# A minibinder against a transglutaminase-like domain

The starting design was a 72-residue minibinder directed at a transglutaminase-like domain-containing protein from Pseudomonadota. The structures and binding effects described here, however plausible, were computed and not measured.

Target sequence: MLKNRFTLLRHSYFNPLYFYETPVKKSIQMLRVTPQTLAHQRVLSWQLTLPRYGQEIFDGFGNFCTVLNVNQPHQVLNIHAQGVVEIDDTSEYNSDTRIPVDIFINSTDLTRINPEMLEFAHKHTNGQANRTALSRLSLAVLEHMPYTPGSTHVATSAAEAFEKRLGVCQDHTHVFLSCARALGVPARYVSGYLYTAEDGHLASHAWAEACLNNHWFVFDISNQLYQPIQHVQLAVGLDYNDAAPLRGMRQGGGQEHMECLVRVRIME

Starting binder sequence: MKIKEIAKAFKNKEEFVDFVLELLAEALNTEFDEDDKKLWKEFIKEHIIKGIKDPNNGDDDYYYFPFYLILR

The predicted pose of the binder on its target:
């Protein structure tokens, strides 16, 4: 009897729509919304629709990026990304090692550890840096910081979120990175899309990866997932600022309001 | 499709930013006025180049992190 290997197909749809209180004179945005083919994910189709020409680059982490320059007054910014990614549902880890692993031990302003976090890391791992110890750390972070929408913002550091004992996937990821790096484990911030059985109107998602024996193991703290089979990876970096799906600069506009539709579905 | 690697070892952060700005102007087939240059320099510093802190070099970051333009 032949057993077929099944690959999950994921249709991903990301449509952030930005509204501004007053006209924006100029804006420049870095978009990290295009997945790349990796050993565990294969891009079958992808389309990025922009209000004007976007300059494509690969950043220093190997992320595929689009620089969107809008050099005319505007009050709305509409970005639409859509496509199909094939996921190998037998994958245990991410084998994307294009960037030297040692880069990911570096601390950033958003991920700097403090003494309380260092004690926390040692307490929940017994000073060990293996997959089981890091999984316990992941659970301990979630228990310390219940998932609380609206409790933080994109500039909240790991130390601030840890002290508040609240956060979202970004904060969970940053605290985990801080702890893992302090234990000598290369760890990176990953942004992308998440599929769950529960239909969510989710924004882009973030999770951690930790490198053990040249294998990048998934640590999705917020969802307690440890395999790369429910995610579509878009970007990697040292923190949110390196991997953000949309981040940039603008002149004017006042207060920003975003509406976003995110859908990820399994295709049969 | 052509790819241009931008990997530099510069001692001066502003010199490297100016270099990247000139390459982006070429890739975008445009010229930046002074207001545009100010905005783009800030964007380059925050979103394109990546400094890695050298523990042996005090406060200075290395601004030596390759990136690639896709030429059209």
């Amino acid at each position: 009897m032949l057993k077929n290997r099944f690959t999950l197909l994921r249709h991903s749809y990301f449509n952030p729509l930005y509204f501004y209180e007053t006209p924006v004179k100029k804006s420049i945005q870095m978009l990290r919304v295009t997945p790349q083919t990796l050993a565990h994910q294969r891009v079958l189709s992808w389309q990025l629709t922009l209000p004007r020409y976007g300059q494509e680059i690969f950043d220093g982490f190997g992320n595929f990026c689009t620089v969107l320059n809008v050099n005319q007054p505007h009050q709305v910014l509409n970005i639409h990304a859509q496509g199909v990614v094939e996921i190998d549902d037998t994958s245990e880890y991410n084998s994307d090692t294009r960037i030297p692993v040692d880069i990911f031990i570096n601390s950033t302003d958003l991920t700097r550890i403090n003494p309380e976090m260092l004690e926390f890391a040692h307490k929940h791992t017994n000073g060990q840096a293996n997959r089981t110890a890091l999984s316990r750390l992941s659970l301990a972070v979630l228990e310390h910081m219940p998932y609380t929408p609206g409790s933080t913002h994109v500039a909240t550091s790991a130390a601030e979120a840890f002290e508040k004992r609240l956060g979202v996937c970004q904060d969970h990821t940053h605290v985990f990175l801080s702890c893992a790096r302090a234990l000598g484990v290369p760890a990176r911030y990953v942004s992308g899309y998440l599929y769950t059985a529960e239909d969510g109107h989710l924004a882009s998602h973030a999770w951690a990866e930790a490198c053990l024996n040249n294998h990048w193991f998934v640590f999705d703290i917020s969802n307690q997932l440890y395999q790369p089979i429910q995610h579509v990876q878009l970007a990697v970096g040292l923190d949110y600022n390196d991997a953000a799906p949309l981040r940039g600069m603008r002149q004017g506009g006042g207060q920003e309001h975003m509406e976003c539709l995110v859908r990820v579905r399994i295709m049969e | 499709m052509k790819i241009k690697e931008i990997a530099k070892a510069f001692k001066n952060k502003e010199e490297f930013v100016d270099f990247v700005l000139e390459l982006l102007a070429e890739a975008l087939n445009t010229e930046f006025d002074e207001d545009d240059k100010k905005l783009w320099k800030e964007f380059i510093k925050e979103h394109i180049i990546k400094g890695i802190k050298d523990p042996n070099n005090g406060d200075d970051d290395y601004y030596y992190f390759p990136f690639y333009l896709i030429l059209r």

The binder rested on the target mainly through its second helix and fourth strand. The helix laid Leu39, Trp40 and Phe43 across a largely nonpolar patch around the target's Ile28. The strand paired with the target's backbone at Glu56 and Phe58, while the binder's Asp36 and Lys50 formed salt bridges with the target's Lys26 and Asp242, respectively. Each round altered the best design so far, called the template, and was judged against it.

## The second helix and its surroundings

Round 1 combined E42M, F43W and L69E. The binder's Glu42 had lain against the target's Met249, Phe43 against Ile28, Gln29, Met30, Val67 and Met249, and Leu69 against Ile57. Predicted binding deteriorated, and the template stayed. The variant could not be placed reliably on the target. Tryptophan may have been too large for the site, or glutamate unwelcome beside an isoleucine, but the effects could not be separated.

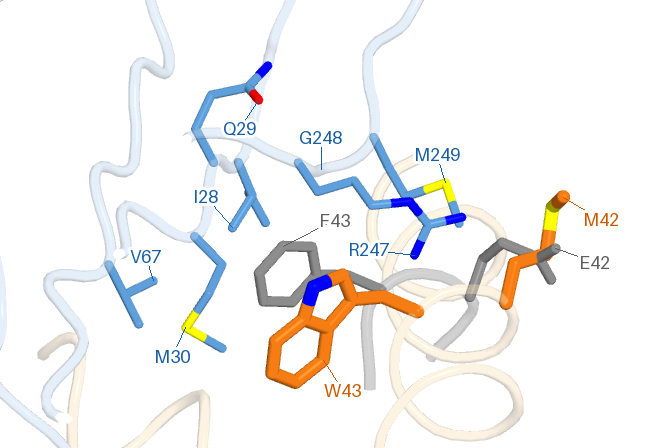
F43W and E42M near the target's Ile28, Met30, Val67 and Met249, with old side chains gray, new ones orange and target residues blue. Each close-up shows one of several predicted models, with close polar atoms joined by dashes; a bond that most other predictions lack is treated as absent in the text.

Round 2 shortened the same two helix residues, which shared the target's Met249, with E42D and F43V. A binder carrying these was expected to lose affinity, and the pair was dropped. No dependable binding position emerged. Valine has less reach than phenylalanine and, like aspartate, is a poor helix former, so both packing and the helix may have suffered.

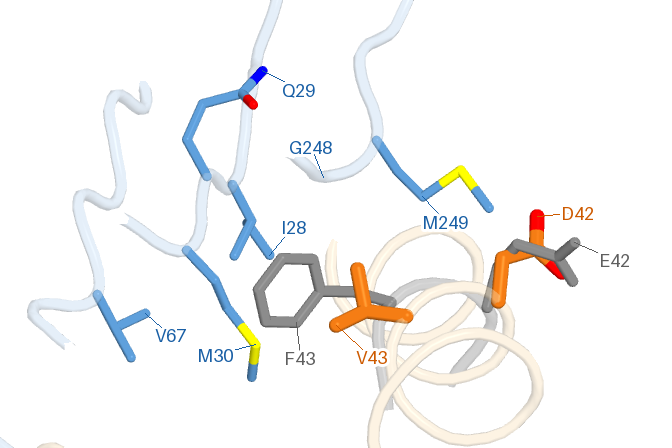
F43V and E42D beside the target's Ile28, Met30, Val67 and Met249.

Round 3 introduced H47R and P66R. The binder's His47 had touched the target's Met30, Arg247 and Gly248 and hydrogen-bonded to Arg247, whereas Pro66, in a loop, only grazed Asp59 and Gly60. The variant likely ranked below the template as a binder and was set aside. Its placement was uncertain. A new positive charge near the target's Arg247 could have been repelled, and losing proline could have loosened the loop.

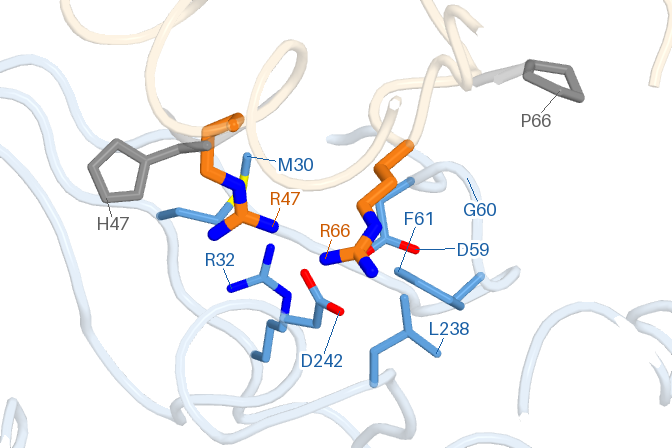
H47R and P66R, with the variant laid onto the earlier design's pose, shown with the target's Met30, Arg32, Asp59, Gly60 and Phe61.

## The first helix and the target's strands

Round 4 brought together L28H, E42N and I70M. Leu28, in the binder's first helix, had brushed the target's Tyr53 and Gln55, and Glu42 had met Met249. The binder's Ile70 had made backbone hydrogen bonds to Gln55 and Glu56 while packing against Glu56, Phe58 and Phe64. Together the changes disfavored binding in the prediction, and none was kept. With no trustworthy complex to inspect, the cause remained open, although methionine suits a strand less well than branched isoleucine.

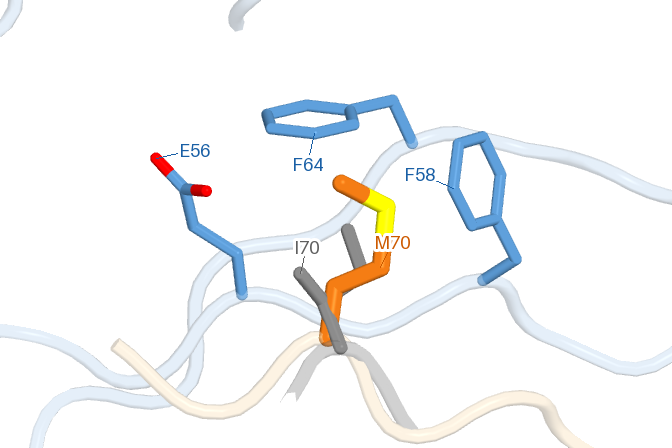
I70M next to the target's Glu56, Phe58 and Phe64.

Round 5 paired K11L with L28F. The binder's Lys11 had no lasting contact with the target, and Leu28 still only skimmed Tyr53 and Gln55. Given these changes, the binder was predicted to bind better, and it became the template. Phe28 now packed against the target's Tyr53, Gln55, Val67 and Asn69, and the binder's Leu39 gained contact with Met249. The larger ring plausibly filled space that leucine had left open. Leu11 stayed clear of the target, though an indirect contribution could not be excluded.

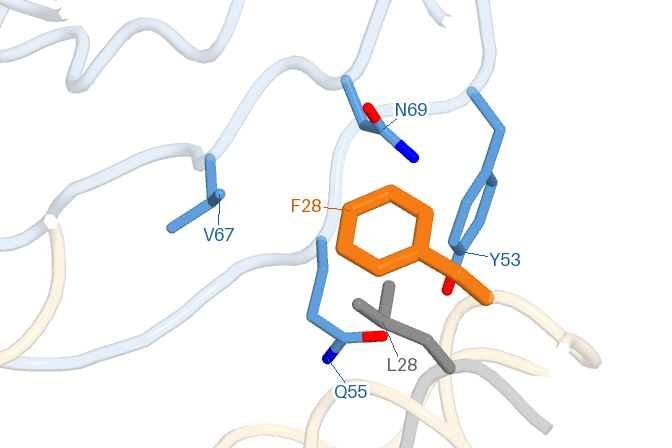
L28F among the target's Tyr53, Gln55, Val67 and Asn69.

## Around the target's Arg247 and Gly60

Round 6 tested H47L alone. In this template, the binder's His47 packed on the target's Met30, Arg247 and Gly248, with a hydrogen bond to Arg247 and a backbone one to Arg32. Modelled binding remained comparable, so histidine stayed. Leu47 retained the packing on Arg247 and Gly248 but lost Met30 and both hydrogen bonds. Meanwhile the binder's Leu39, Glu46 and Leu69 picked up the target's Arg250, Met249 and Gln55, respectively, which may have offset those losses.

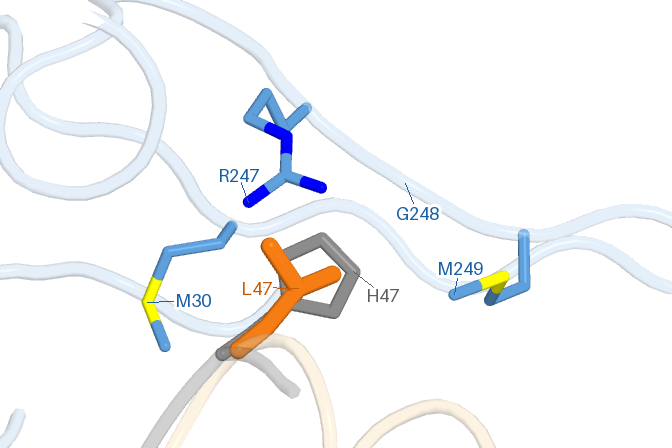
H47L beside the target's Met30, Arg247, Gly248 and Met249.

Round 7 made E46D and F65W. The binder's Glu46 had been in marginal contact with the target's Arg247, as had Phe65 with Gly60. Affinity was expected to hold steady, and the template was retained. Asp46 formed a salt bridge with Arg247, and Trp65 settled against Gly60. Exposed salt bridges often yield little because both charges must shed water, which may partly explain why the added contacts brought no clear gain.

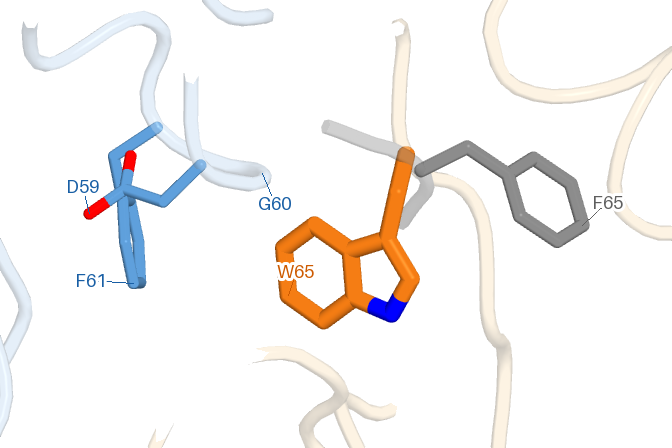
F65W near the target's Asp59, Gly60 and Phe61.

Round 8 combined F43Y, P66T and L71Y. The binder's Phe43 had occupied the patch formed by the target's Ile28, Gln29, Met30, Val67 and Met249. Pro66 lightly touched the target's Asp59 and Gly60, and Leu71 its Glu56. This variant likely ranked far below the template and was discarded. The prediction offered no convincing arrangement of the pair. Tyrosine's hydroxyl might have been buried without a partner at position 43, but the loss of proline was another candidate.

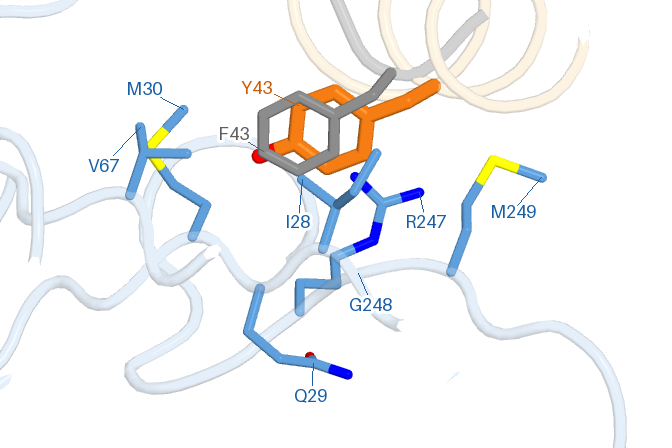
F43Y with the target's Ile28, Met30, Val67 and Met249.

Round 9 introduced H47N, D61Y and F65L. The binder's His47 still packed on the target's Met30, Arg247 and Gly248 and hydrogen-bonded to Arg32 and Arg247. Asp61 had no persistent contact, and Phe65 scarcely reached the target's Gly60. The set favored binding in the model, and all three changes entered the template.

Asn47 kept both hydrogen bonds and the contact with Met30, Leu65 packed against the target's Gly60 and Phe61, and Tyr61 made no lasting contact. The binder's Glu46 gained a backbone hydrogen bond to Arg247 and packing on Met249. Its Tyr68 gained packing on Phe58, while its Ile52 lost Ile103. Smaller side chains at positions 47 and 65 may have allowed a closer fit, but no single change could be credited.

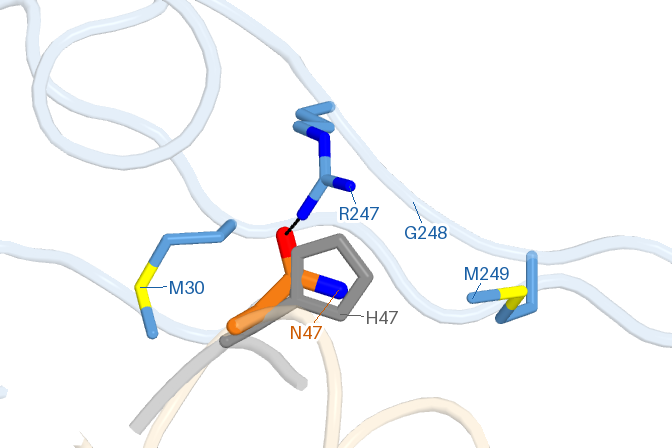
H47N alongside the target's Met30, Arg247, Gly248 and Met249.

## The nonpolar patch and the loop before the fourth strand

Round 10 applied F43Y, P66Y and Y68I. The binder's Phe43 now touched the target's Gly248 as well as its earlier partners, and Pro66 still grazed Asp59 and Gly60. The binder's Tyr68 both packed on Phe58 and paired with its backbone. With these changes the binder was predicted to bind far worse, and they were abandoned. No credible docked structure resulted. As in round 8, tyrosine at position 43 came with the removal of proline, leaving their effects entangled.

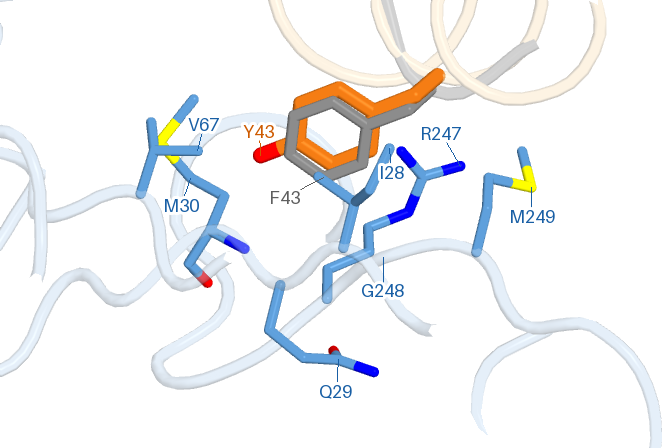
F43Y amid the target's Ile28, Met30, Val67, Gly248 and Met249.

Round 11 coupled F43N, on the binder's ring over the target's Ile28 and Met30, with P66I, at the loop residue bordering Asp59 and Gly60. Computed binding deteriorated sharply, and the template stood. The variant's position was again unresolved. A small polar amide would cover a nonpolar patch poorly, although the loop change could also have been responsible.

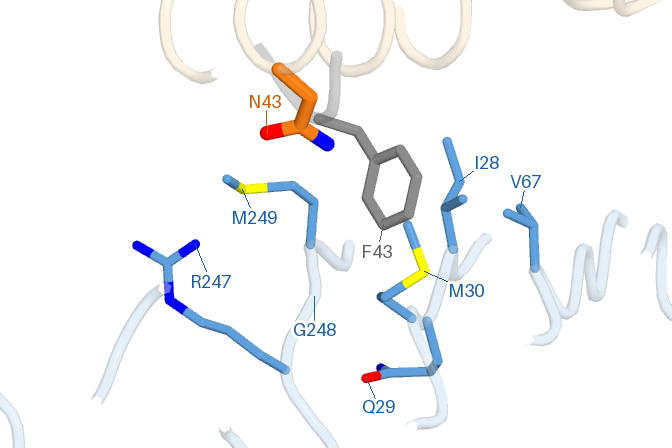
F43N, with the variant laid onto the earlier design's pose, near the target's Ile28, Met30, Val67 and Met249.

Round 12 made only P66E, replacing the binder residue that skirted the target's Asp59 and Gly60. Affinity was expected to fall steeply, so proline remained. Glu66 made only glancing contact with the target's Phe58, Asp59 and Gly60, which did little to explain the loss. Proline restricts the backbone and may have held the loop in a shape that presented the fourth strand. Repulsion from Asp59 could have added to the cost for glutamate.

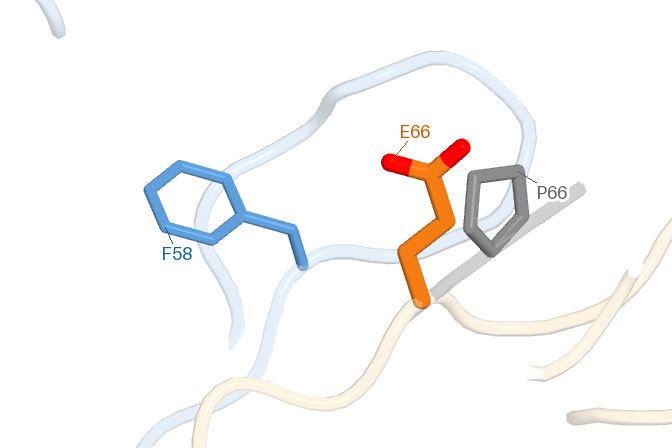
P66E and the target's Phe58, with the old binder laid onto the new pose.

## The flanking charges and the paired strand

Round 13 tested D36E, where the binder's Asp36 had formed a salt bridge with the target's Lys26. The variant likely ranked above the template as a binder and replaced it. Glu36 preserved the bridge and also packed against Lys26, as the binder's Leu39 now did. The extra methylene probably let the side chain lie along the lysine, and glutamate is also better suited to a helix than aspartate.

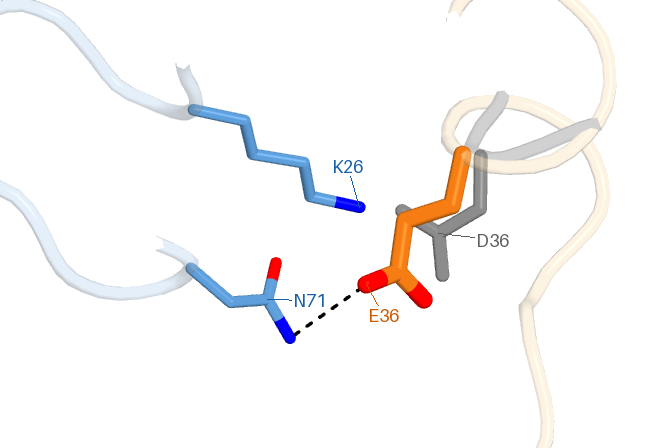
D36E with the target's Lys26 and Asn71.

Round 14 tried I70K. The binder's Ile70 had packed against the target's Glu56, Ile57, Phe58 and Phe64, with backbone hydrogen bonds to Gln55 and Glu56. The change disfavored predicted binding and was not adopted. Lys70 kept those bonds and the packing on Glu56, with which it also formed a salt bridge, but lost Ile57, Phe58 and Phe64. The charge pair apparently could not repay the lost nonpolar contact.

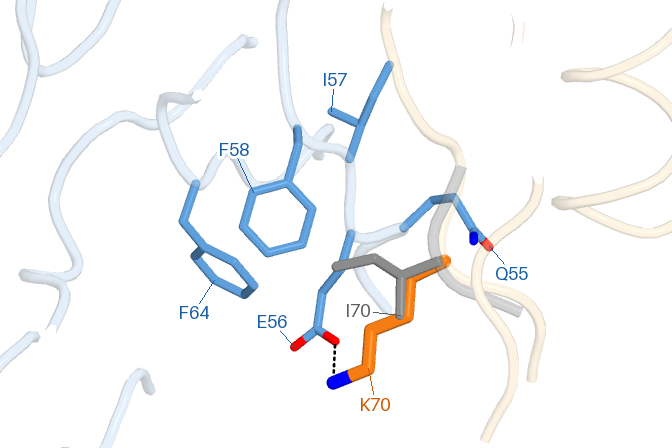
I70K against the target's Gln55, Glu56, Ile57, Phe58 and Phe64.

Round 15 combined K50M, I52L and Y68V. The binder's Lys50 had packed on the target's Phe61 and Asp242 and formed a salt bridge with the latter. Ile52 had brushed the target's Ile103, Asn106 and Leu238, and Tyr68 had packed and paired with Phe58. So altered, the binder was expected to bind far worse, and the template was unchanged.

Met50 kept only the target's Phe61, Leu52 packed on Asn106, and Val68 preserved both kinds of contact with Phe58. The binder's Ile70 lost touch with Ile57. The missing salt bridge was a plausible cause, though it was not tested separately.

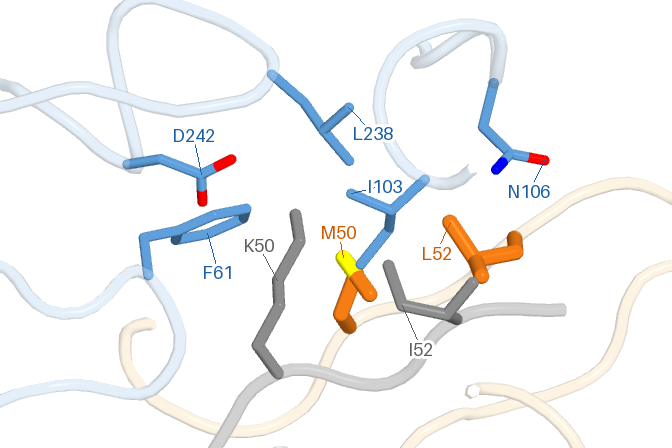
K50M and I52L near the target's Phe61, Ile103, Asn106, Leu238 and Asp242.

## The loop and the second helix

Round 16 made P66E in the template carrying Glu36, where the binder's proline still lay lightly against the target's Asp59 and Gly60. Modelled binding deteriorated greatly, and the change was discarded. Glu66 again only skimmed Phe58, Asp59 and Gly60, but contacts shifted elsewhere. The binder's Ile70 lost its backbone bond to Gln55 and its packing on Glu56, and Phe28 lost Tyr53. In exchange, the binder's Ala27 gained a backbone hydrogen bond to Gln55, Ile52 reached Ile103, and Phe67 reached Ile57. Such scattered shifts suggested that proline helped position the wider interface.

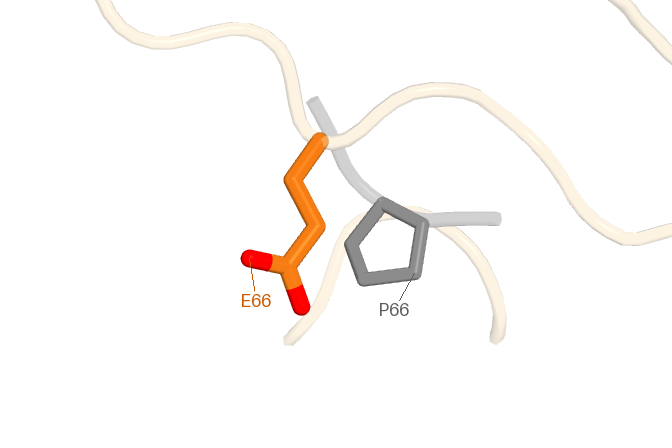
P66E, with no target residue close enough to be drawn.

Round 17 introduced L39K, where the binder's leucine had packed against the target's Lys26, Ile28, Met249 and Gln251. Affinity was predicted to drop severely, and leucine was kept. No reliable complex was obtained. Lysine would have brought a charge onto a largely nonpolar surface, close to the target's own positive Lys26.

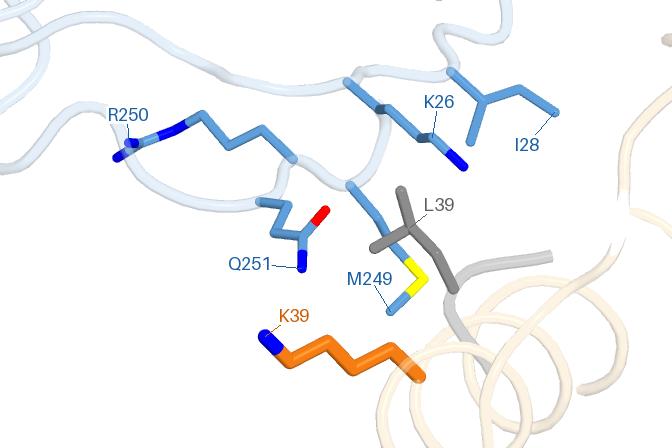
L39K among the target's Lys26, Ile28, Met249, Arg250 and Gln251.

## The whole interface

The best design was the template from round 13, carrying K11L, L28F, D36E, H47N, D61Y and F65L. It was predicted to bind far better than the starting design, with a confidently modelled interface.

Final binder sequence: MKIKEIAKAFLNKEEFVDFVLELLAEAFNTEFDEDEKKLWKEFIKENIIKGIKDPNNGDDYYYYLPFYLILR

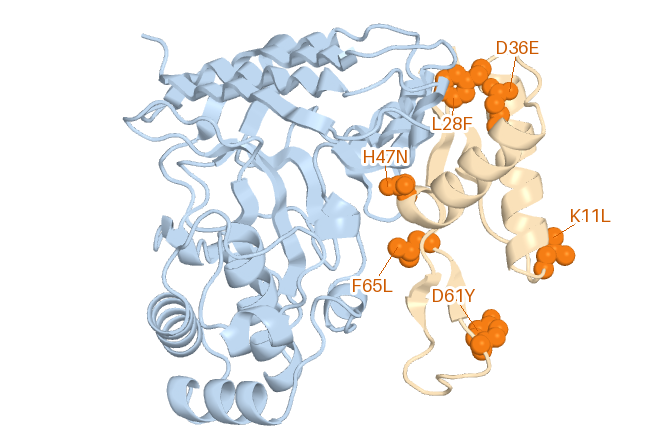
The final complex, with the target pale blue, the binder pale orange and side chains that differ from the start shown as orange spheres.

The predictions favored a nonpolar center, with the binder's Leu39, Trp40 and Phe43 covering the target's surface around Ile28, Val67 and Met249, and Phe28 extending the cover toward Tyr53. Every variant replacing Phe43 fared worse, though always alongside other changes. They also favored backbone pairing through the binder's Tyr68 and Ile70, with a nonpolar side chain at position 70 against the target's Phe58 and Phe64, and proline at position 66 despite its slight contact.

At the edges, the favored design offered Glu36 to the target's Lys26, Lys50 to Asp242, and Glu46 and Asn47 to Arg247. Binder positions 46, 47 and 65 tolerated some variety. The predictions argued against replacing Pro66, putting lysine at position 39, or trading the packing at position 70 for a salt bridge.